Student: The target is a 3'-5' exonuclease domain-containing protein from Brassicaceae: MFLEVDLGIARIKTTIAKYQKQVDEAIQALMSSSMNRNRLIGLDTIQWQTPSGKSKIALLQLSDGSQCLIVRIVYFYRLPQSLFNFLSFPGFTFVGFGIKDAMASLREEHGLVCKNVLEAGHSGSRSSMLYLVKNELRTMPIPPIHYMPATWCPEDDLTDDLVKLAVSNAHTAFRIRDKLIFYP

The starting design is a 68-residue minibinder: MSEEEERARDARFFASFDEVFSAVRDGAPPETLRALLAKMRRLAEGSPDLQEIYELMREYVERVIAAS

Co-folded model of the target and the binder:
């Protein structure tokens, strides 16, 4: 199932994936997109707190200039092989704010490894993201939230605001680095 | 080609993509990897976008072969 998310500067075809086929098809679309000439994919995660108090990844977002995949991790006993293959394929570069920390969590929790990564911000700070969005993309920054409140549960329906935030995090990382490559 | 036929071709291409990746992971010999690449190349015919992905995979596989 997918929907269109309006970020103002772009309208993003978004797949919220709970099943392997949804992930497989969204990855195929990301890989074959004519709008991704630089082979860049924005990557971000959103975490939740388990009942034991441990933080774990709830959402994994992958975005280019026109589309986003949101993987709802809780619905997978084992993540699809296509996701492992895509992240480890050196033909694409995965860009994110604080991407080293996101990759460390993905590796520890799920064994996911990105072959090529690129930091979108300056030292990966939230201030860097907000500054870059305002000054490079010339739009109002959406403050990123990477952790859900303690009352939130990963099986909860995703609100429109949460979906917009999740898409914005990954898409913004893509836009920042795609702009820097395209307009050196 | 119809939209349904394109979707089926794309599905076969990406199945071939995953097959190549698995063979690299499993340490398949160069002749096997090149045969799998040839299959992937044929499945990309008629699609400039898929041909580009094939070229990226070919470059990766050749680096793996050269490093072995």
């Amino acid at each position: 199932m997918f929907l269109e998310v309006d970020l103002g500067i772009a309208r993003i075809k978004t797949t919220i994936a709970k099943y392997q086929k949804q992930v497989d098809e969204a990855i195929q679309a990301l890989m074959s997109s004519s709008m991704n000439r630089n082979r860049l994919i924005g990557l971000d995660t959103i975490q939740w707190q388990t009942p034991s108090g441990k933080s774990k990844i709830a959402l994994l977002q992958l975005s280019d200039g026109s589309q986003c995949l949101i993987v709802r991790i809780v619905y997978f006993y084992r993540l699809p092989q296509s996701l492992f293959n895509f992240l480890s394929f050196p033909g694409f570069t995965f860009v994110g704010f604080g991407i080293k920390d996101a990759m460390a969590s993905l590796r520890e929790e799920h064994g996911l490894v990105c072959k090529n990564v690129l930091e979108a911000g300056h030292s990966g700070s939230r201030s860097s993201m907000l500054y870059l969005v305002k000054n490079e993309l010339r739009t109002m920054p959406i403050p990123p939230i990477h952790y859900m409140p303690a009352t939130w549960c990963p099986e909860d329906d995703l609100t429109d605001d949460l979906v917009k935030l999740a898409v914005s995090n990954a898409h913004t990382a893509f836009r920042i680095r795609d702009k820097l490559i395209f307009y050196p | 080609m119809s939209e349904e036929e394109e979707r089926a071709r794309d599905a076969r291409f990406f199945a071939s993509f995953d097959e190549v990746f698995s063979a690299v992971r499993d340490g398949a010999p160069p002749e096997t990897l090149r045969a799998l690449l040839a299959k992937m190349r044929r499945l990309a015919e008629g699609s400039p976008d898929l041909q580009e992905i094939y070229e990226l995979m070919r470059e990766y596989v050749e680096r793996v072969i050269a490093a072995s």

How does it sit on the target?

Tutor: It uses helices 1 and 3. On helix 1, F14 rests against target Q28, M31 and S32, F17 against M31 and F89, and F21 against N85, S88 and F89, while D18 hydrogen-bonds to N85. On helix 3, D49 meets target S34, I53 meets M31, M57 meets F89 and Y60 meets P90. Binder L56 lies across target R39, F89 and G91, and E52 forms a salt bridge with R39. None of these binders has been made or tested, so structures and outcomes alike are computed. Each mutant is compared with the best design so far, the parent sequence.

Student: Is the binder swap I53->Y expected to raise or lower affinity?

Tutor: It is expected to lower it sharply. I53 sits against target M31, and the mutant has no reliable placement. A bulky ring with a polar tip may not fit there.

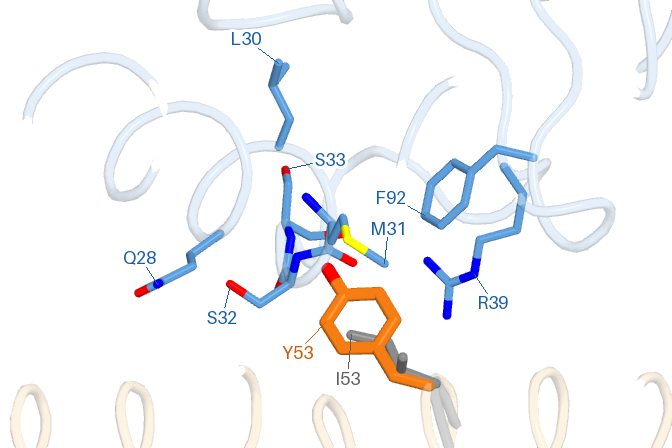
I53->Y is overlaid on the parent pose near target M31 and R39, with the old side chain gray, the new one orange and target residues blue. Throughout, dashed lines are the polar contacts of just the one model drawn; a bond that most other predictions lack is treated as absent in the text.

Student: How do F17->Y and M57->V together change binding?

Tutor: They severely erode predicted binding. Both original residues touch target F89, and F17 also reaches M31. No convincing complex emerges, so the added hydroxyl, the shorter valine or both could be responsible.

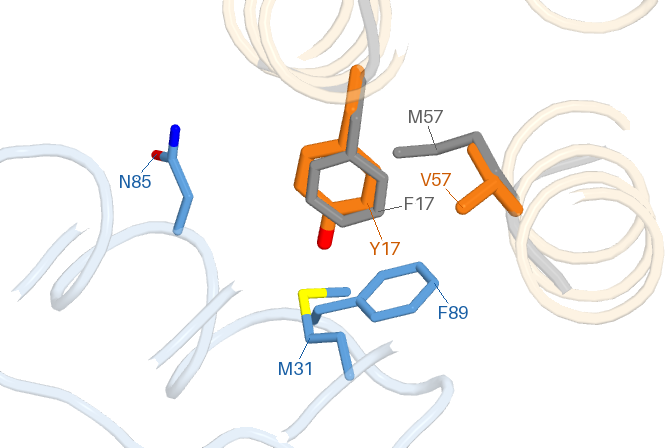
F17->Y and M57->V are overlaid on the parent pose beside target M31, N85 and F89.

Student: Is F17->Q harmful or helpful?

Tutor: Very harmful, the prediction suggests. The mutant's position is uncertain, but a polar amide is probably a poor substitute for a ring against the target's greasy M31 and F89.

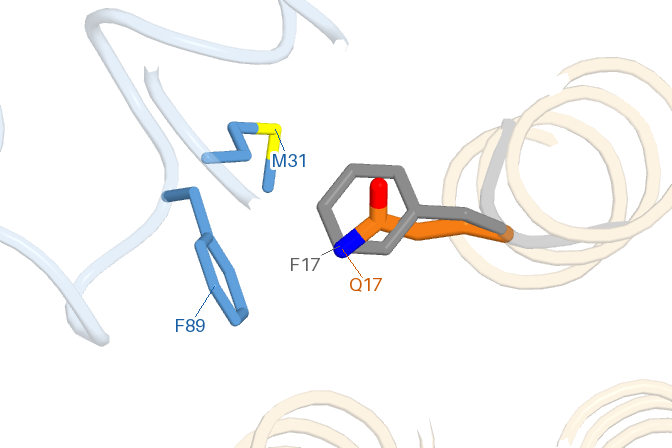
F17->Q is superimposed on the parent pose by target M31 and F89.

Student: Would you class F21->L as affinity-enhancing, affinity-reducing or neutral?

Tutor: Affinity-reducing, as modelled. F21 spans target N85, S88 and F89, while the leucine mutant finds no dependable fit. Leucine is still hydrophobic, so its shorter, branched shape may be the problem.

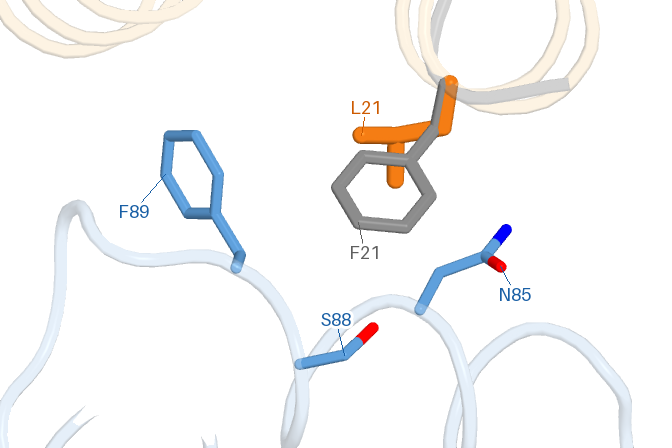
F21->L is laid onto the parent pose near target N85, S88 and F89.

Student: Should we expect F17->L with R25->L to enhance or reduce affinity?

Tutor: Expect a large reduction. F17 lies against target M31 and F89, whereas R25 only grazes Q81. That makes the lost ring the likelier cause, but the swaps come together and the new contacts are unresolved.

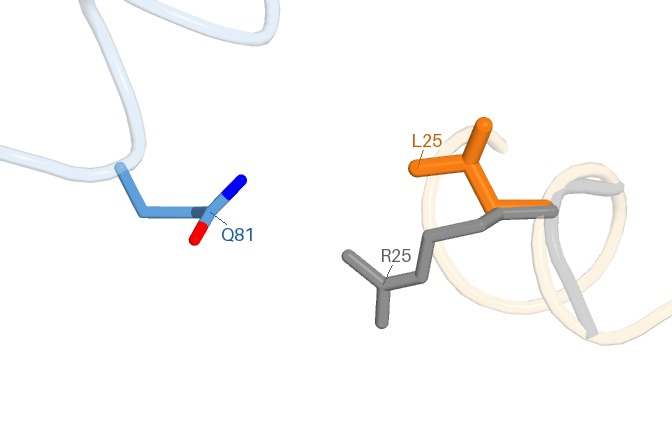
R25->L is overlaid on the parent pose next to target Q81.

Student: Briefly, what do Y60->R and R63->K do to binding?

Tutor: They greatly weaken computed binding. Y60 covers target P90, which R63 merely brushes, and the mutant has no clear docking position. Aromatic rings sit well on proline, so losing tyrosine may matter more, though neither swap is isolated.

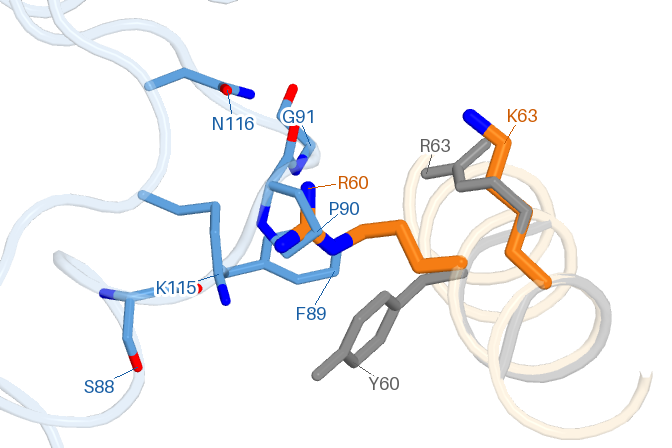
Y60->R and R63->K are superimposed on the parent pose around target P90 and K115.

Student: Does M57->E help or harm?

Tutor: It is predicted to harm. M57 touches target F89, and the mutant cannot be placed with confidence. Burying a carboxylate against that ring would probably be costly.

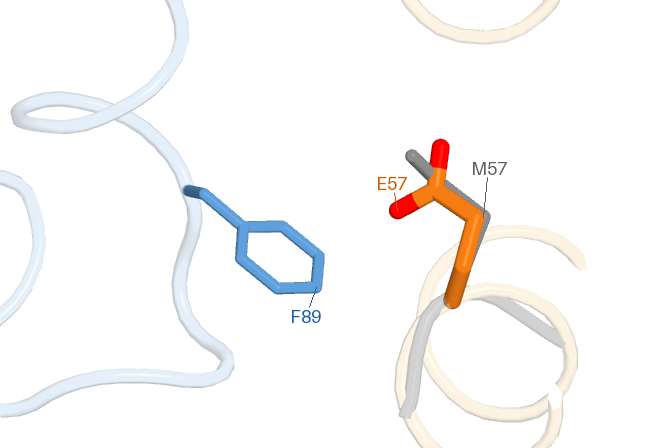
M57->E is laid onto the parent pose beside target F89.

Student: How would you classify D18->N with D49->L?

Tutor: Affinity-enhancing in the prediction, and both swaps enter the parent sequence. N18 keeps the hydrogen bond to target N85, and L49 still rests on target S34, so the contacts don't explain the gain. Shedding negative charge might make the interface easier to bury, but neither swap can be credited alone.

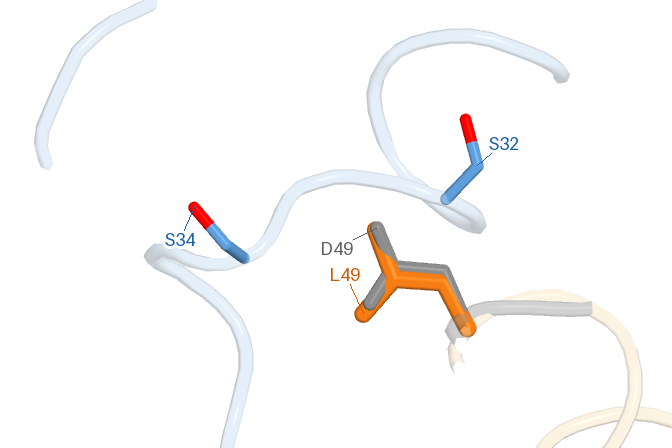
D49->L is shown with target S32 and S34.

Student: Are D10->P and F17->M together expected to raise or lower affinity?

Tutor: They are expected to lower it greatly. D10 only skims target Q28, while F17 leans on M31 and F89, and no trustworthy arrangement replaces theirs. Proline may disturb helix 1, and methionine may not fill the ring's space.

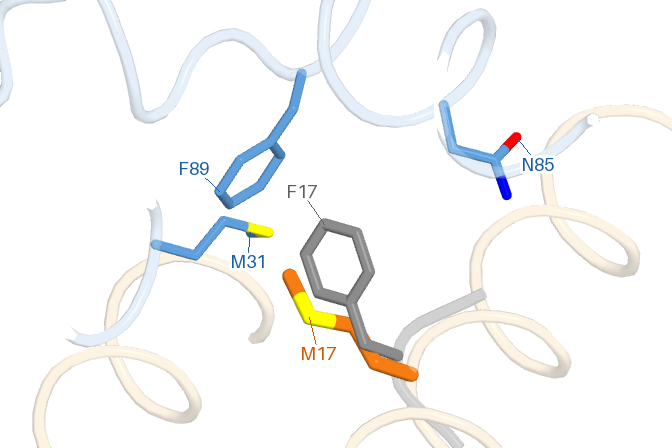
F17->M appears beside target M31, N85 and F89.

Student: How does binding respond to F17->L plus F21->H?

Tutor: Modelled binding falls steeply. Both phenylalanines touch target F89, and without them the binder's placement is unclear. A smaller side chain at 17 and a more polar one at 21 may cover that patch poorly.

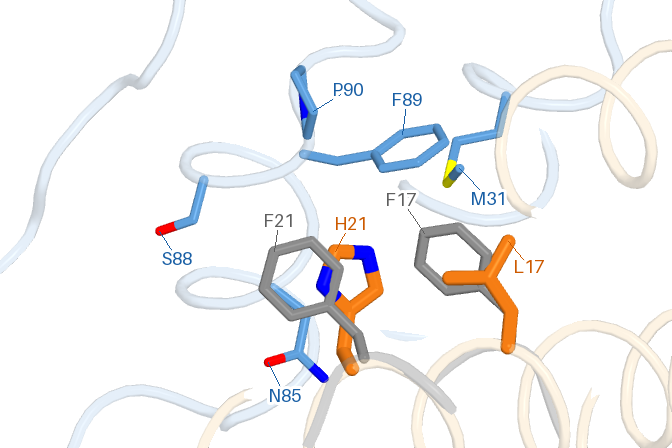
F17->L and F21->H are overlaid on the parent pose near target M31, S88 and F89.

Student: Is F17->V helpful or harmful?

Tutor: Very harmful, going by the prediction. There is no settled pose to inspect, but valine probably cannot span target M31 and F89 as phenylalanine does. Hydrophobicity alone seems insufficient here.

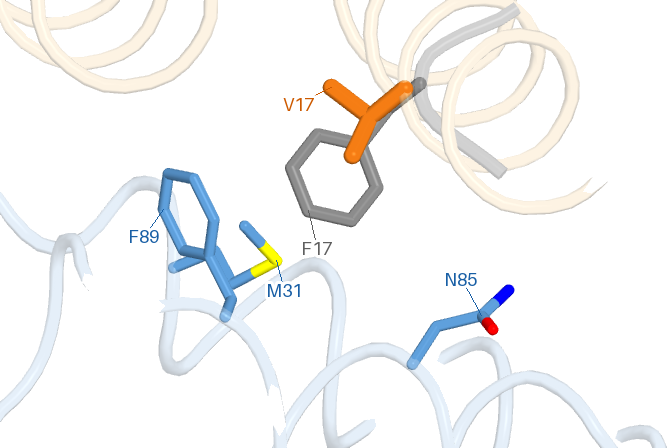
F17->V is shown by target M31, N85 and F89.

Student: Is S22->E enhancing, reducing or neutral?

Tutor: Strongly enhancing for predicted affinity, so it joins the parent sequence. S22 hardly reaches target N85, whereas E22 hydrogen-bonds to it. The longer side chain probably brings a good acceptor within range of that amide.

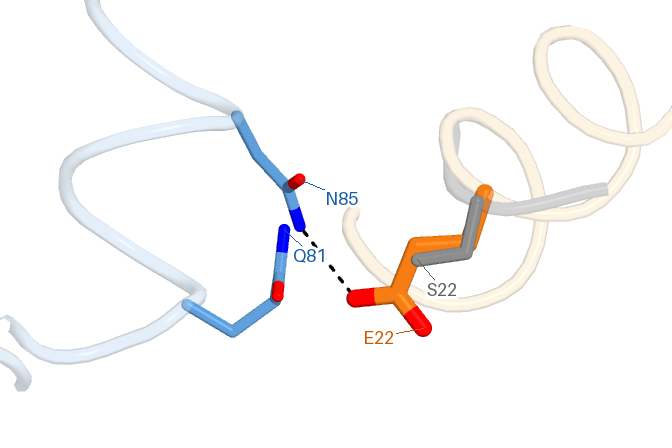
S22->E appears with target Q81 and N85.

Student: Is F21->M expected to enhance or reduce affinity?

Tutor: It is expected to enhance it, and the swap is carried forward. M21 keeps the contacts with target N85, S88 and F89. Elsewhere, binder E22 now leans on target Q81, binder R25 hydrogen-bonds to Q81, and binder E52 regains its salt bridge with R39. Flexible, unbranched methionine may settle in where leucine cannot, although that earlier mutant has a different parent sequence.

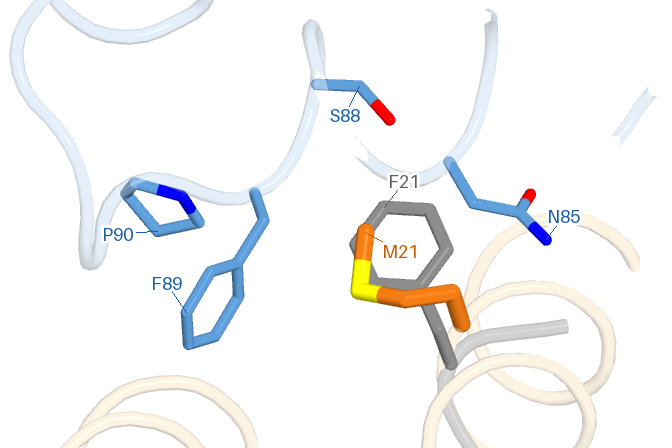
F21->M is shown among target N85, S88, F89 and P90.

Student: What happens to binding with F17->A and I53->L?

Tutor: It drops a long way in the prediction. A17 still touches target F89 but loses M31, and L53 trades M31 for target M35, R39 and G91. The binder shifts: its F14 leaves Q28 and S32 and gains M35, its M21 exchanges N85 for P90, and its L49 picks up N36. These new contacts apparently fail to make up for the lost packing around M31, though the swaps' effects cannot be separated.

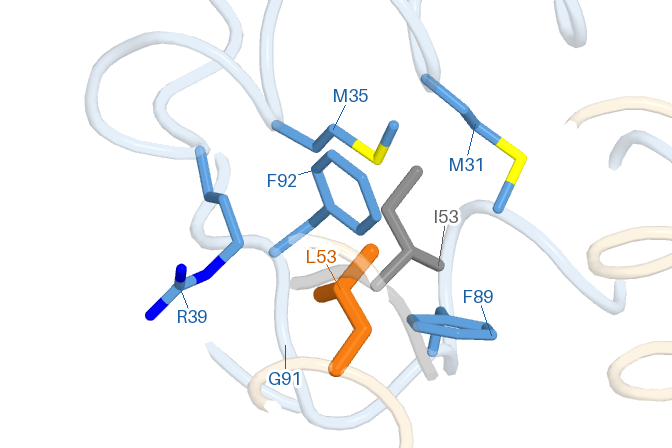
I53->L appears near target M31, M35, R39 and G91.

Student: Is F17->L with M21->R harmful or helpful?

Tutor: Very harmful, as computed. Both parent residues rest on target F89, and the mutant lacks a credible bound position. Removing the ring, bringing a charge to that nonpolar surface or both may explain it.

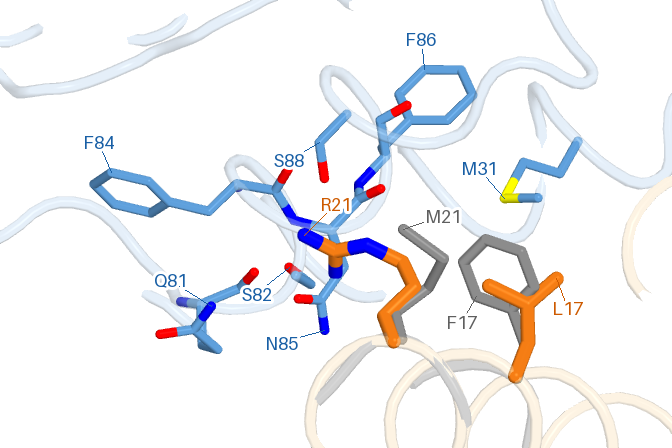
F17->L and M21->R are overlaid on the parent pose near target M31, N85 and S88.

Student: Which design comes out best overall?

Tutor: The one carrying D18->N, F21->M, S22->E and D49->L: MSEEEERARDARFFASFNEVMEAVRDGAPPETLRALLAKMRRLAEGSPLLQEIYELMREYVERVIAAS

It is predicted to bind far better than the start, with a confidently modelled interface. Here binder E52 forms salt bridges with target R37 and R39, and binder Y60 also hydrogen-bonds to target K115.

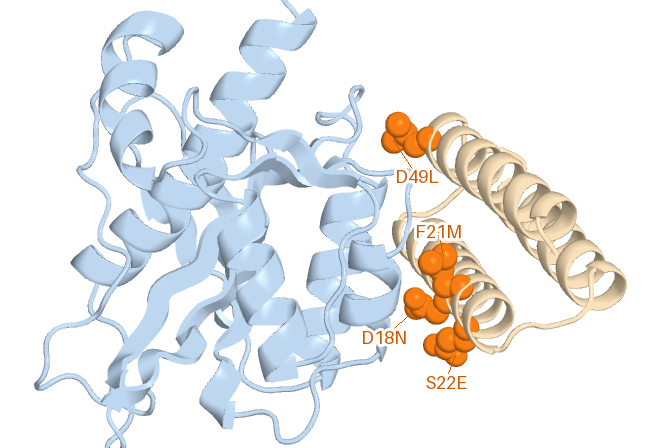
The final complex shows the target in pale blue, the binder in pale orange and side chains that differ from the start as orange spheres.

Student: So what does this target want from a binder?

Tutor: The predictions favor a well-fitted hydrophobic core over target M31 and F89, supplied by binder F14, F17, M21, I53, L56 and M57. The case for phenylalanine at 17 is strongest, since every mutant replacing it fares far worse, while F14 and L56 are supported only by their contacts. Around that core, they favor binder E22 reaching target N85, with N18 and L49 supported as a pair. The best design also keeps R25, E52 and Y60 facing target Q81, R39 and P90 respectively. The predictions argue against smaller or more polar residues at 17, leucine at 21, tyrosine at 53 and charge against target F89.